The target was a NUDIX domain-containing protein.

Target sequence: MTDDDQDRDPALQFAALCHRRGRKGREVLLVTSSRGRWILPKGWPIDGQHPRQTALQEAWEEAGVKRGKPSKSALGSFESIKRFDDGEEIPCEIKVFEIKVQSMSKVFPEVKKRKRAWVSPKKAAKMIGDPALRDVFSML

Starting nanobody binder, numbered sequentially rather than by an antibody scheme: QLQLVESGGGLVQAGGSLRLSCTASGSIEYMGWFRQGPGKEREFVAVIDWENGSTRYVDSVKGRFTISRDNAKNTLYLQMNSLKSEDTAVYYCAAAGWHELREVYWGKGTRVTVSS

Here is the predicted structure of the unmutated complex.
Amino acid sequence: MTDDDQDRDPALQFAALCHRRGRKGREVLLVTSSRGRWILPKGWPIDGQHPRQTALQEAWEEAGVKRGKPSKSALGSFESIKRFDDGEEIPCEIKVFEIKVQSMSKVFPEVKKRKRAWVSPKKAAKMIGDPALRDVFSML
Amino acid sequence: QLQLVESGGGLVQAGGSLRLSCTASGSIEYMGWFRQGPGKEREFVAVIDWENGSTRYVDSVKGRFTISRDNAKNTLYLQMNSLKSEDTAVYYCAAAGWHELREVYWGKGTRVTVSS
């Protein structure tokens, strides 16, 4: 590998697999991207925060998870592609943290930008726009 | 339908204080404040859970702004201290009621201008 390999290192994001017990069994939380695709709440590393707390913060900002218990370690790590609005693509590692949701808010930072859906893990696997993440829902 | 009436905006010098109010006409589950600065998108400022009083703030206002409520008057407040020029914005009250429609209702906004 050359010195330029640092410029080509995969991006890293932390995602939140938020779940709760619903009336018909376990539900997981999906939100829409800017292009309307169903995704997990996720974001870039935040300096000075443990990855699990970053995932919890993204769940708050993007989905209104007010309180939740994040897993101590990632449930899994997934190799994906980050696509930007200008069409640029880079490799992206996504580390997924399980979050047991304790409470939600209807008023949250991105409420005007995002739709939210609580769905079964099976339905989530069919809805998720990123094929790299389809198997994560069976890991619950 | 929830109706929201904001008040308390105005012109204030940097370092000064201002208190915004928002009165709601119906049952509330959550209320909060958003703001929109010149040429910017509307951004979250703070939210309060109407039942238990727990709060969350955007980092840029922590320690300077305090969100609070008066259950008897069905009124939300935002106490803004140590105001900075970057706090200049139209401040919007937002509320969600108990209704299962999951709508967020918005006030018309109140203008805050912080002069240096």

All structures and outcomes here were computed, and none was measured in an assay.

The first variant carried p.Arg102Gln, replacing a binder arginine that had no steady contact with the target. Predicted binding went up sharply, and the variant became the parent, the best design so far and the basis for further replacements. Gln102 formed a hydrogen bond to target Arg116. A neutral amide probably suited this spot because it could accept that bond, whereas a second arginine would be repelled.

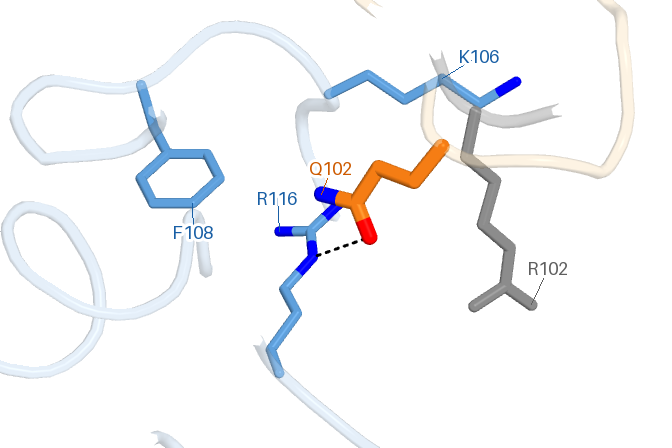
Binder p.Arg102Gln with target Lys106, Phe108 and Arg116, showing the old side chain in gray, the new one in orange and target residues in blue. Throughout, dashed lines are the polar contacts of just the one model drawn; the discussion ignores those that don't recur across predictions.

In p.Arg56Tyr, an aromatic ring replaced the binder arginine that lay against target Trp60. The variant was expected to show far weaker binding than the parent, which was kept. It could not be placed on the target with confidence, so its contacts were unknown. Arginine's flexible chain and flat, charged tip may have fitted the tryptophan in a way that tyrosine could not.

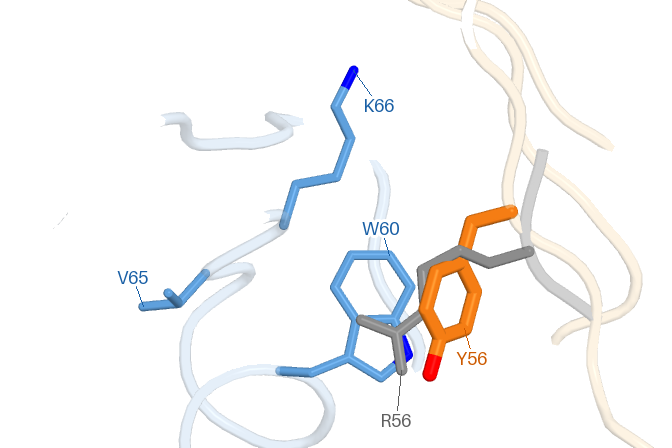
Binder p.Arg56Tyr with target Trp60, Val65 and Lys66.

The replacement p.Ser54Lys changed a binder serine that hydrogen-bonded to target Lys66. Afterward, the binder was predicted to bind more loosely, and serine stayed. Lys54 lacked the hydrogen bond and sat near target Arg67, so it had probably traded a favorable polar contact for repulsion between positive charges.

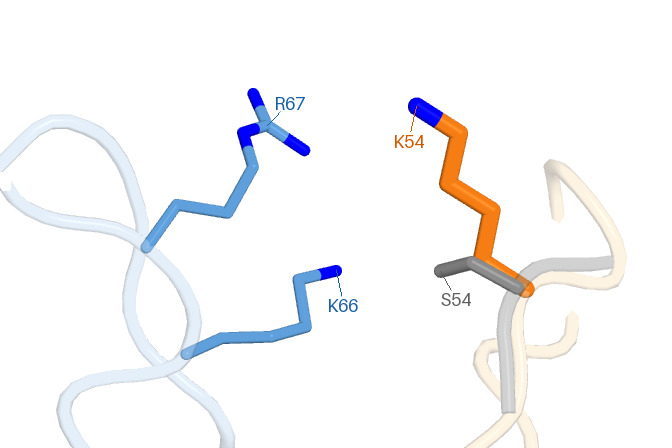
Binder p.Ser54Lys with target Lys66 and Arg67.

Next came p.Ala96Asp, at a binder alanine that rested against target Lys106. Computed binding dropped steeply, and the parent was unchanged. No reliable bound arrangement emerged. Although an acid might seem a good partner for lysine, the position may have offered too little room or water for a carboxylate.

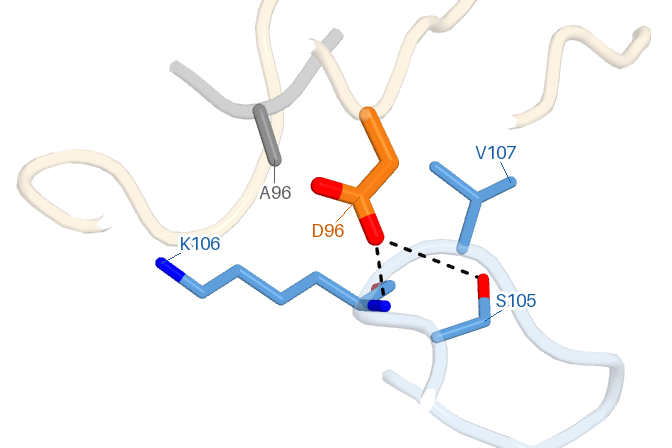
Binder p.Ala96Asp with target Ser105, Lys106 and Val107.

With p.Val104Gly, the binder shed a side chain that only grazed target Lys106 and Val111. The prediction was for much weaker binding than the parent's, so valine was retained. The variant's placement was uncertain, and valine's slight contacts did not explain so large an effect. It may have helped to shape the binder's own loop, which glycine would have left more flexible.

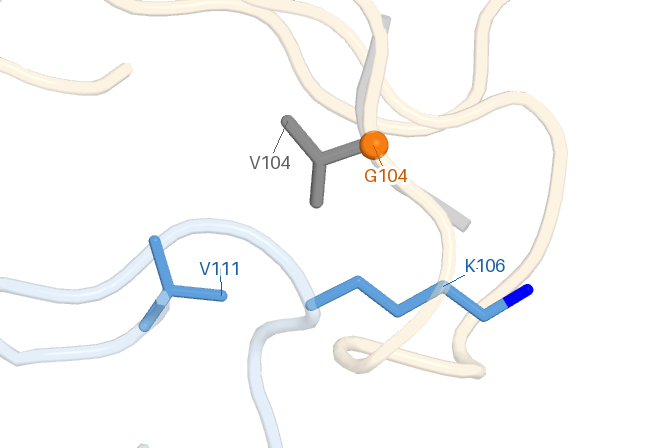
Binder p.Val104Gly, laid onto the parent's pose, with target Lys106 and Val111.

The replacement p.Val104Tyr put a larger side chain at the same binder position, where valine had skimmed target Lys106 and Val111. After this change, the binder was modelled as binding far more loosely, and the parent stood. No dependable complex was obtained. Since both shrinking and enlarging the residue were unfavorable, the position seemed to prefer a compact, branched side chain.

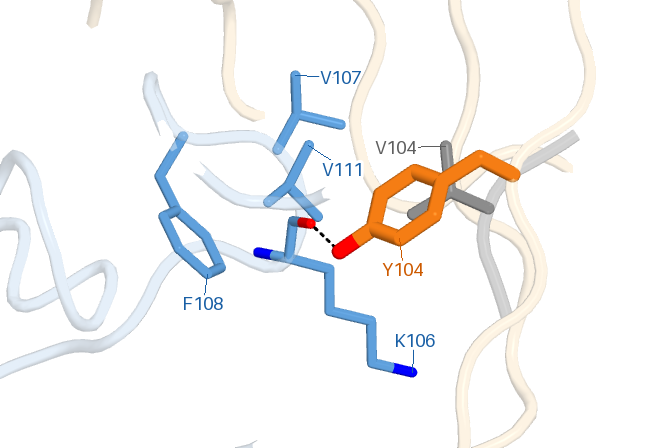
Binder p.Val104Tyr with target Lys106, Val107, Phe108 and Val111.

The pair p.Arg56Tyr/p.Gln102Leu altered the binder arginine lying on target Trp60 and the glutamine bonded to target Arg116. Predicted binding fell a long way, and neither replacement was kept. The modelled complex was too uncertain to read contacts from. Leucine could not have made glutamine's hydrogen bond, but Tyr56 alone had already caused a large drop, so the cost of Leu102 remained unknown.

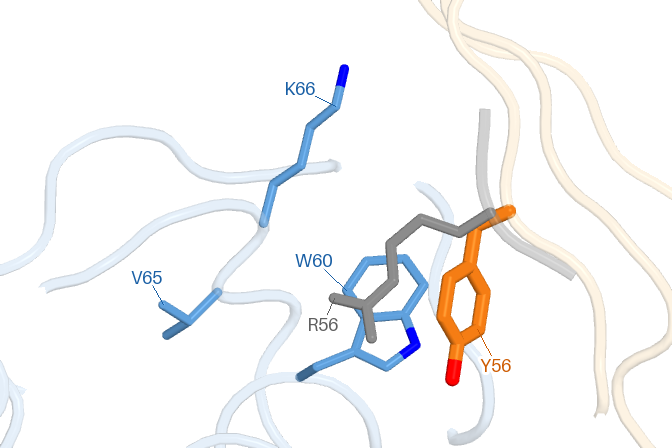
Binder p.Arg56Tyr, one replacement of the pair, with target Trp60, Val65 and Lys66.

In p.Tyr30Glu, the binder residue replaced was a tyrosine that hydrogen-bonded to the backbone of target Met104 and lay along target Ser105, Lys106 and Val107. The variant was expected to show far stronger binding than the parent, and it took the parent's place. Glu30 formed a salt bridge with target Lys66 and hydrogen bonds to target Ser105 and the backbone of Lys106 and Val107, while still nestling against Ser105 and Val107. Binder Ser54 lost its bond to target Lys66. The carboxylate probably more than repaid that loss by both pairing with a positive charge and accepting bonds from the target's loop.

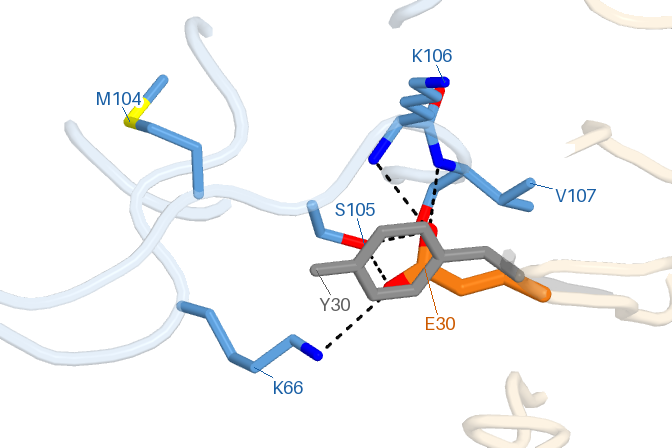
Binder p.Tyr30Glu with target Lys66, Met104, Ser105, Lys106 and Val107.

The replacements p.Trp98Val/p.Leu101Ser changed two binder residues that each just brushed target Lys106. With both in place, the binder was predicted to bind more tightly, and it became the new parent. Val98 remained marginal, but Ser101 made a backbone hydrogen bond to target Lys106, and binder Val104 settled against target Val107. Smaller side chains may have let the loop sit closer, though neither replacement was tested alone.

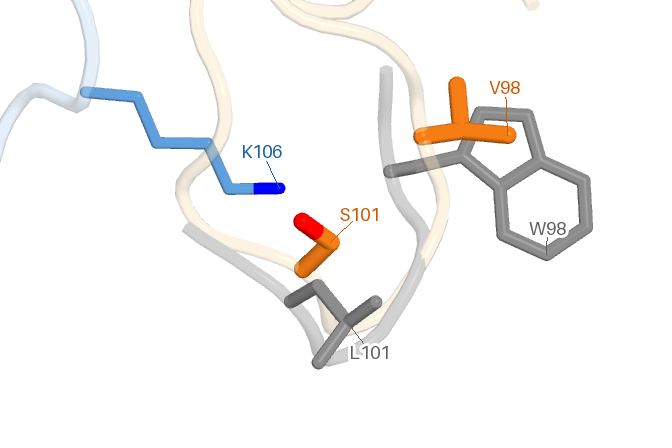
Binder p.Trp98Val/p.Leu101Ser with target Lys106.

For p.Arg56Leu/p.Ala96Trp, the parent's Arg56 lay on target Trp60 and by now also hydrogen-bonded to the backbone of target Lys66, while its Ala96 touched target Lys106. Computed binding went down heavily, and the pair was dropped. Leu56 contacted target Trp60 and Lys66 without the hydrogen bond, and Trp96 still met Lys106. Binder Asp49 lost its salt bridge to target Lys66, and binder Val47 and Glu30 lost their packing against target Trp60 and Val107, respectively. Gains elsewhere, including a restored bond from binder Ser54 to target Lys66, apparently did not compensate. Either replacement could have driven the rearrangement.

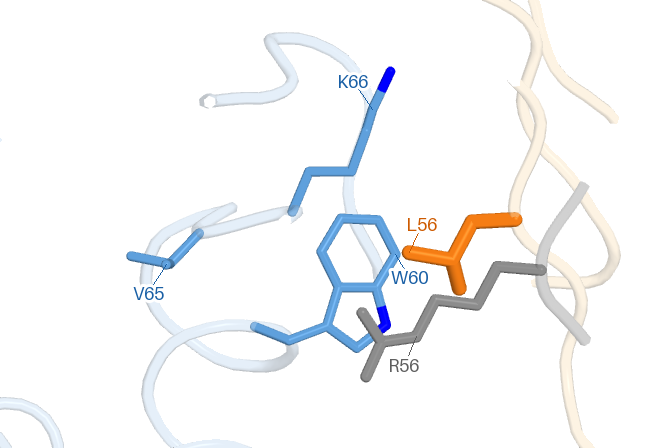
Binder p.Arg56Leu, one replacement of the pair, with target Trp60, Val65 and Lys66.

The pair p.His99Gly/p.Ser101Gly removed the side chains of two binder residues that made backbone hydrogen bonds to target Lys106. The variant's expected binding was on par with that of the parent, which was retained. Both glycines kept those bonds, suggesting that the main chain did most of the work at these positions.

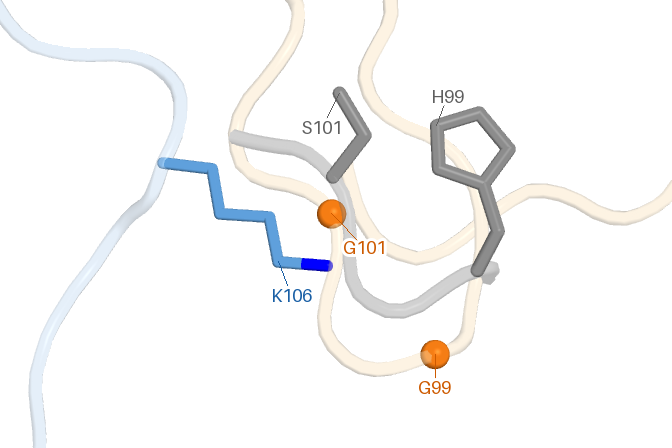
Binder p.His99Gly/p.Ser101Gly with target Lys106.

In p.Gly97Ile/p.Val104Trp, larger residues replaced a binder glycine with a backbone hydrogen bond to target Lys106 and the valine resting on target Val107. Afterward, the binder was predicted to hold far more loosely, and neither change was carried forward. Ile97 kept the backbone bond, but Trp104 lay against target Val111 and Lys112 instead. Binder Ser101 lost its bond to target Lys106, and binder Trp106 lost contact with target Val111. Added bulk probably displaced the loop, in line with the Tyr104 result, although the two replacements could not be separated.

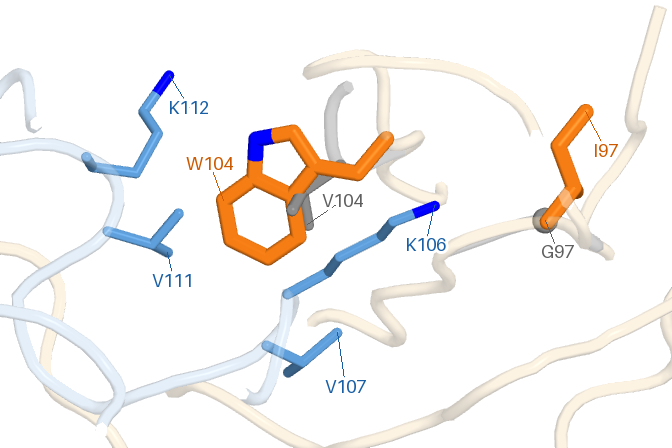
Binder p.Gly97Ile/p.Val104Trp with target Lys106, Val107, Val111 and Lys112.

The replacement p.Arg56Tyr was then made in the current parent, whose arginine both lay on target Trp60 and bonded to the backbone of target Lys66. Modelled binding went down sharply, and arginine stayed. Tyr56 still touched Trp60 but lacked the hydrogen bond. Tyrosine had also fared poorly before that bond appeared, so arginine's charge or shape against the tryptophan ring probably mattered as well.

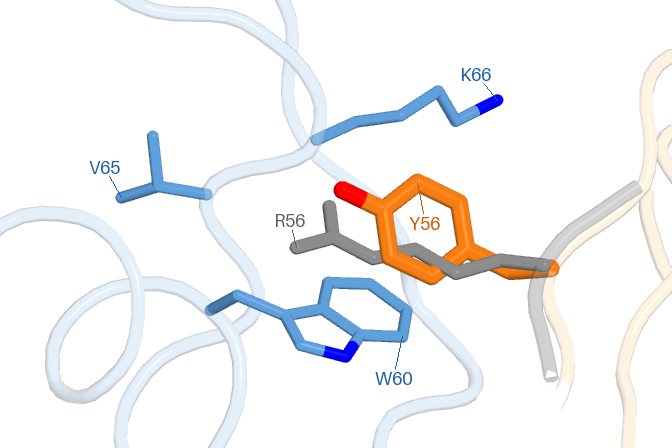
Binder p.Arg56Tyr with target Trp60, Val65 and Lys66.

With p.Gln102Glu, an acid replaced the binder amide that leaned on target Lys106 and hydrogen-bonded to target Arg116. The variant was predicted to bind about as well as the parent, and glutamine was kept. Glu102 formed a salt bridge with Arg116 but no longer packed against Lys106, and binder Val104 lost its contact with target Val107. These changes may have cancelled out, leaving amide and acid similarly suitable partners for the target's arginine.

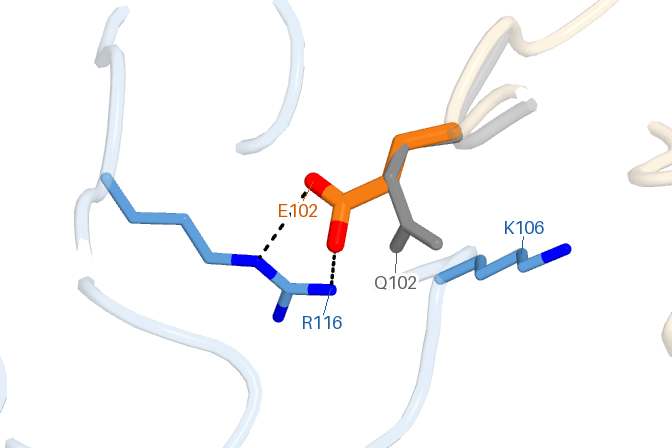
Binder p.Gln102Glu with target Lys106 and Arg116.

The replacement p.Glu30Lys reversed the charge of the binder glutamate that paired with target Lys66 and hydrogen-bonded along target Ser105 to Val107. After the reversal, the binder was expected to bind far more loosely, and the parent stood. No trustworthy placement was found. Lysine could not have accepted those hydrogen bonds and was probably repelled by the nearby target lysines.

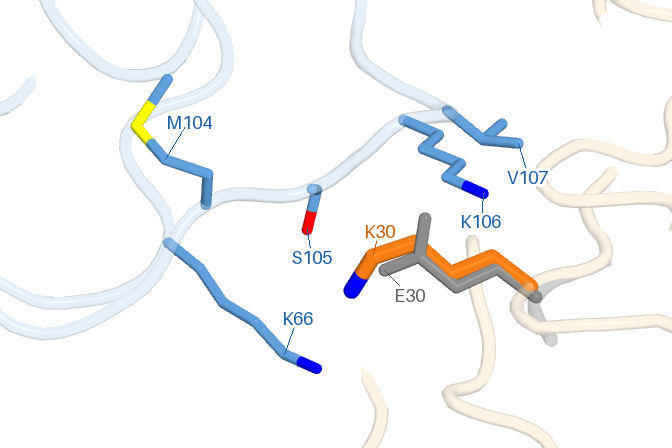
Binder p.Glu30Lys, laid onto the parent's pose, with target Lys66, Met104, Ser105, Lys106 and Val107.

The best design overall carried p.Tyr30Glu/p.Trp98Val/p.Leu101Ser/p.Arg102Gln. Its interface was modelled with confidence, and its predicted binding was far stronger than that of the starting nanobody.

Final sequence: QLQLVESGGGLVQAGGSLRLSCTASGSIEEMGWFRQGPGKEREFVAVIDWENGSTRYVDSVKGRFTISRDNAKNTLYLQMNSLKSEDTAVYYCAAAGVHESQEVYWGKGTRVTVSS

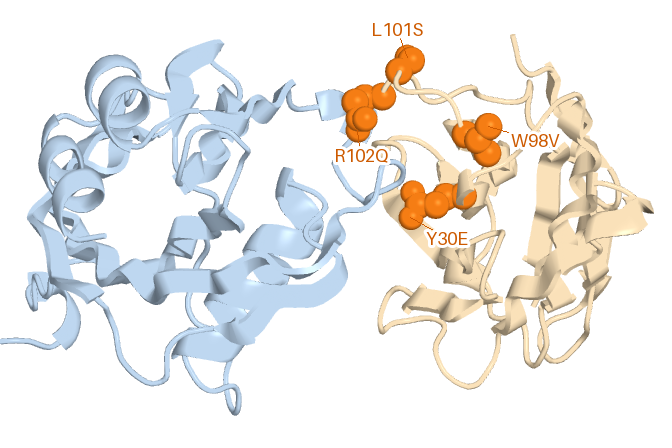
The whole final complex, with the target in pale blue, the binder in pale orange and side chains that differ from the start as orange spheres.

Overall, the predictions favored a binder that met this positively charged surface with acids and neutral hydrogen-bond acceptors. The clearest preferences were glutamate at binder position 30, engaging target Lys66 and the Ser105 to Val107 loop, and glutamine or glutamate at binder position 102, facing target Arg116. Binder Arg56 was an exception to the charge trend, preferred to tyrosine beside target Trp60.

Along target Lys106, the predictions favored a compact binder loop, with alanine at 96, valine at 104, the smaller Val98 and Ser101 taken together, and backbone hydrogen bonds from 97, 99 and 101. Binder Glu29, Glu41 and Asp49 supplied salt bridges to target Lys106, Lys113 and Lys66, respectively, while binder Phe34, Phe44, Val47 and Trp106 covered the hydrophobic patch formed by target Trp60, Val107, Pro109 and Val111, though none of these was varied. The changes to avoid, by these predictions, were positive charge at binder positions 30, 54 and 102, tyrosine at 56, aspartate at 96, and either glycine or a large aromatic ring at 104.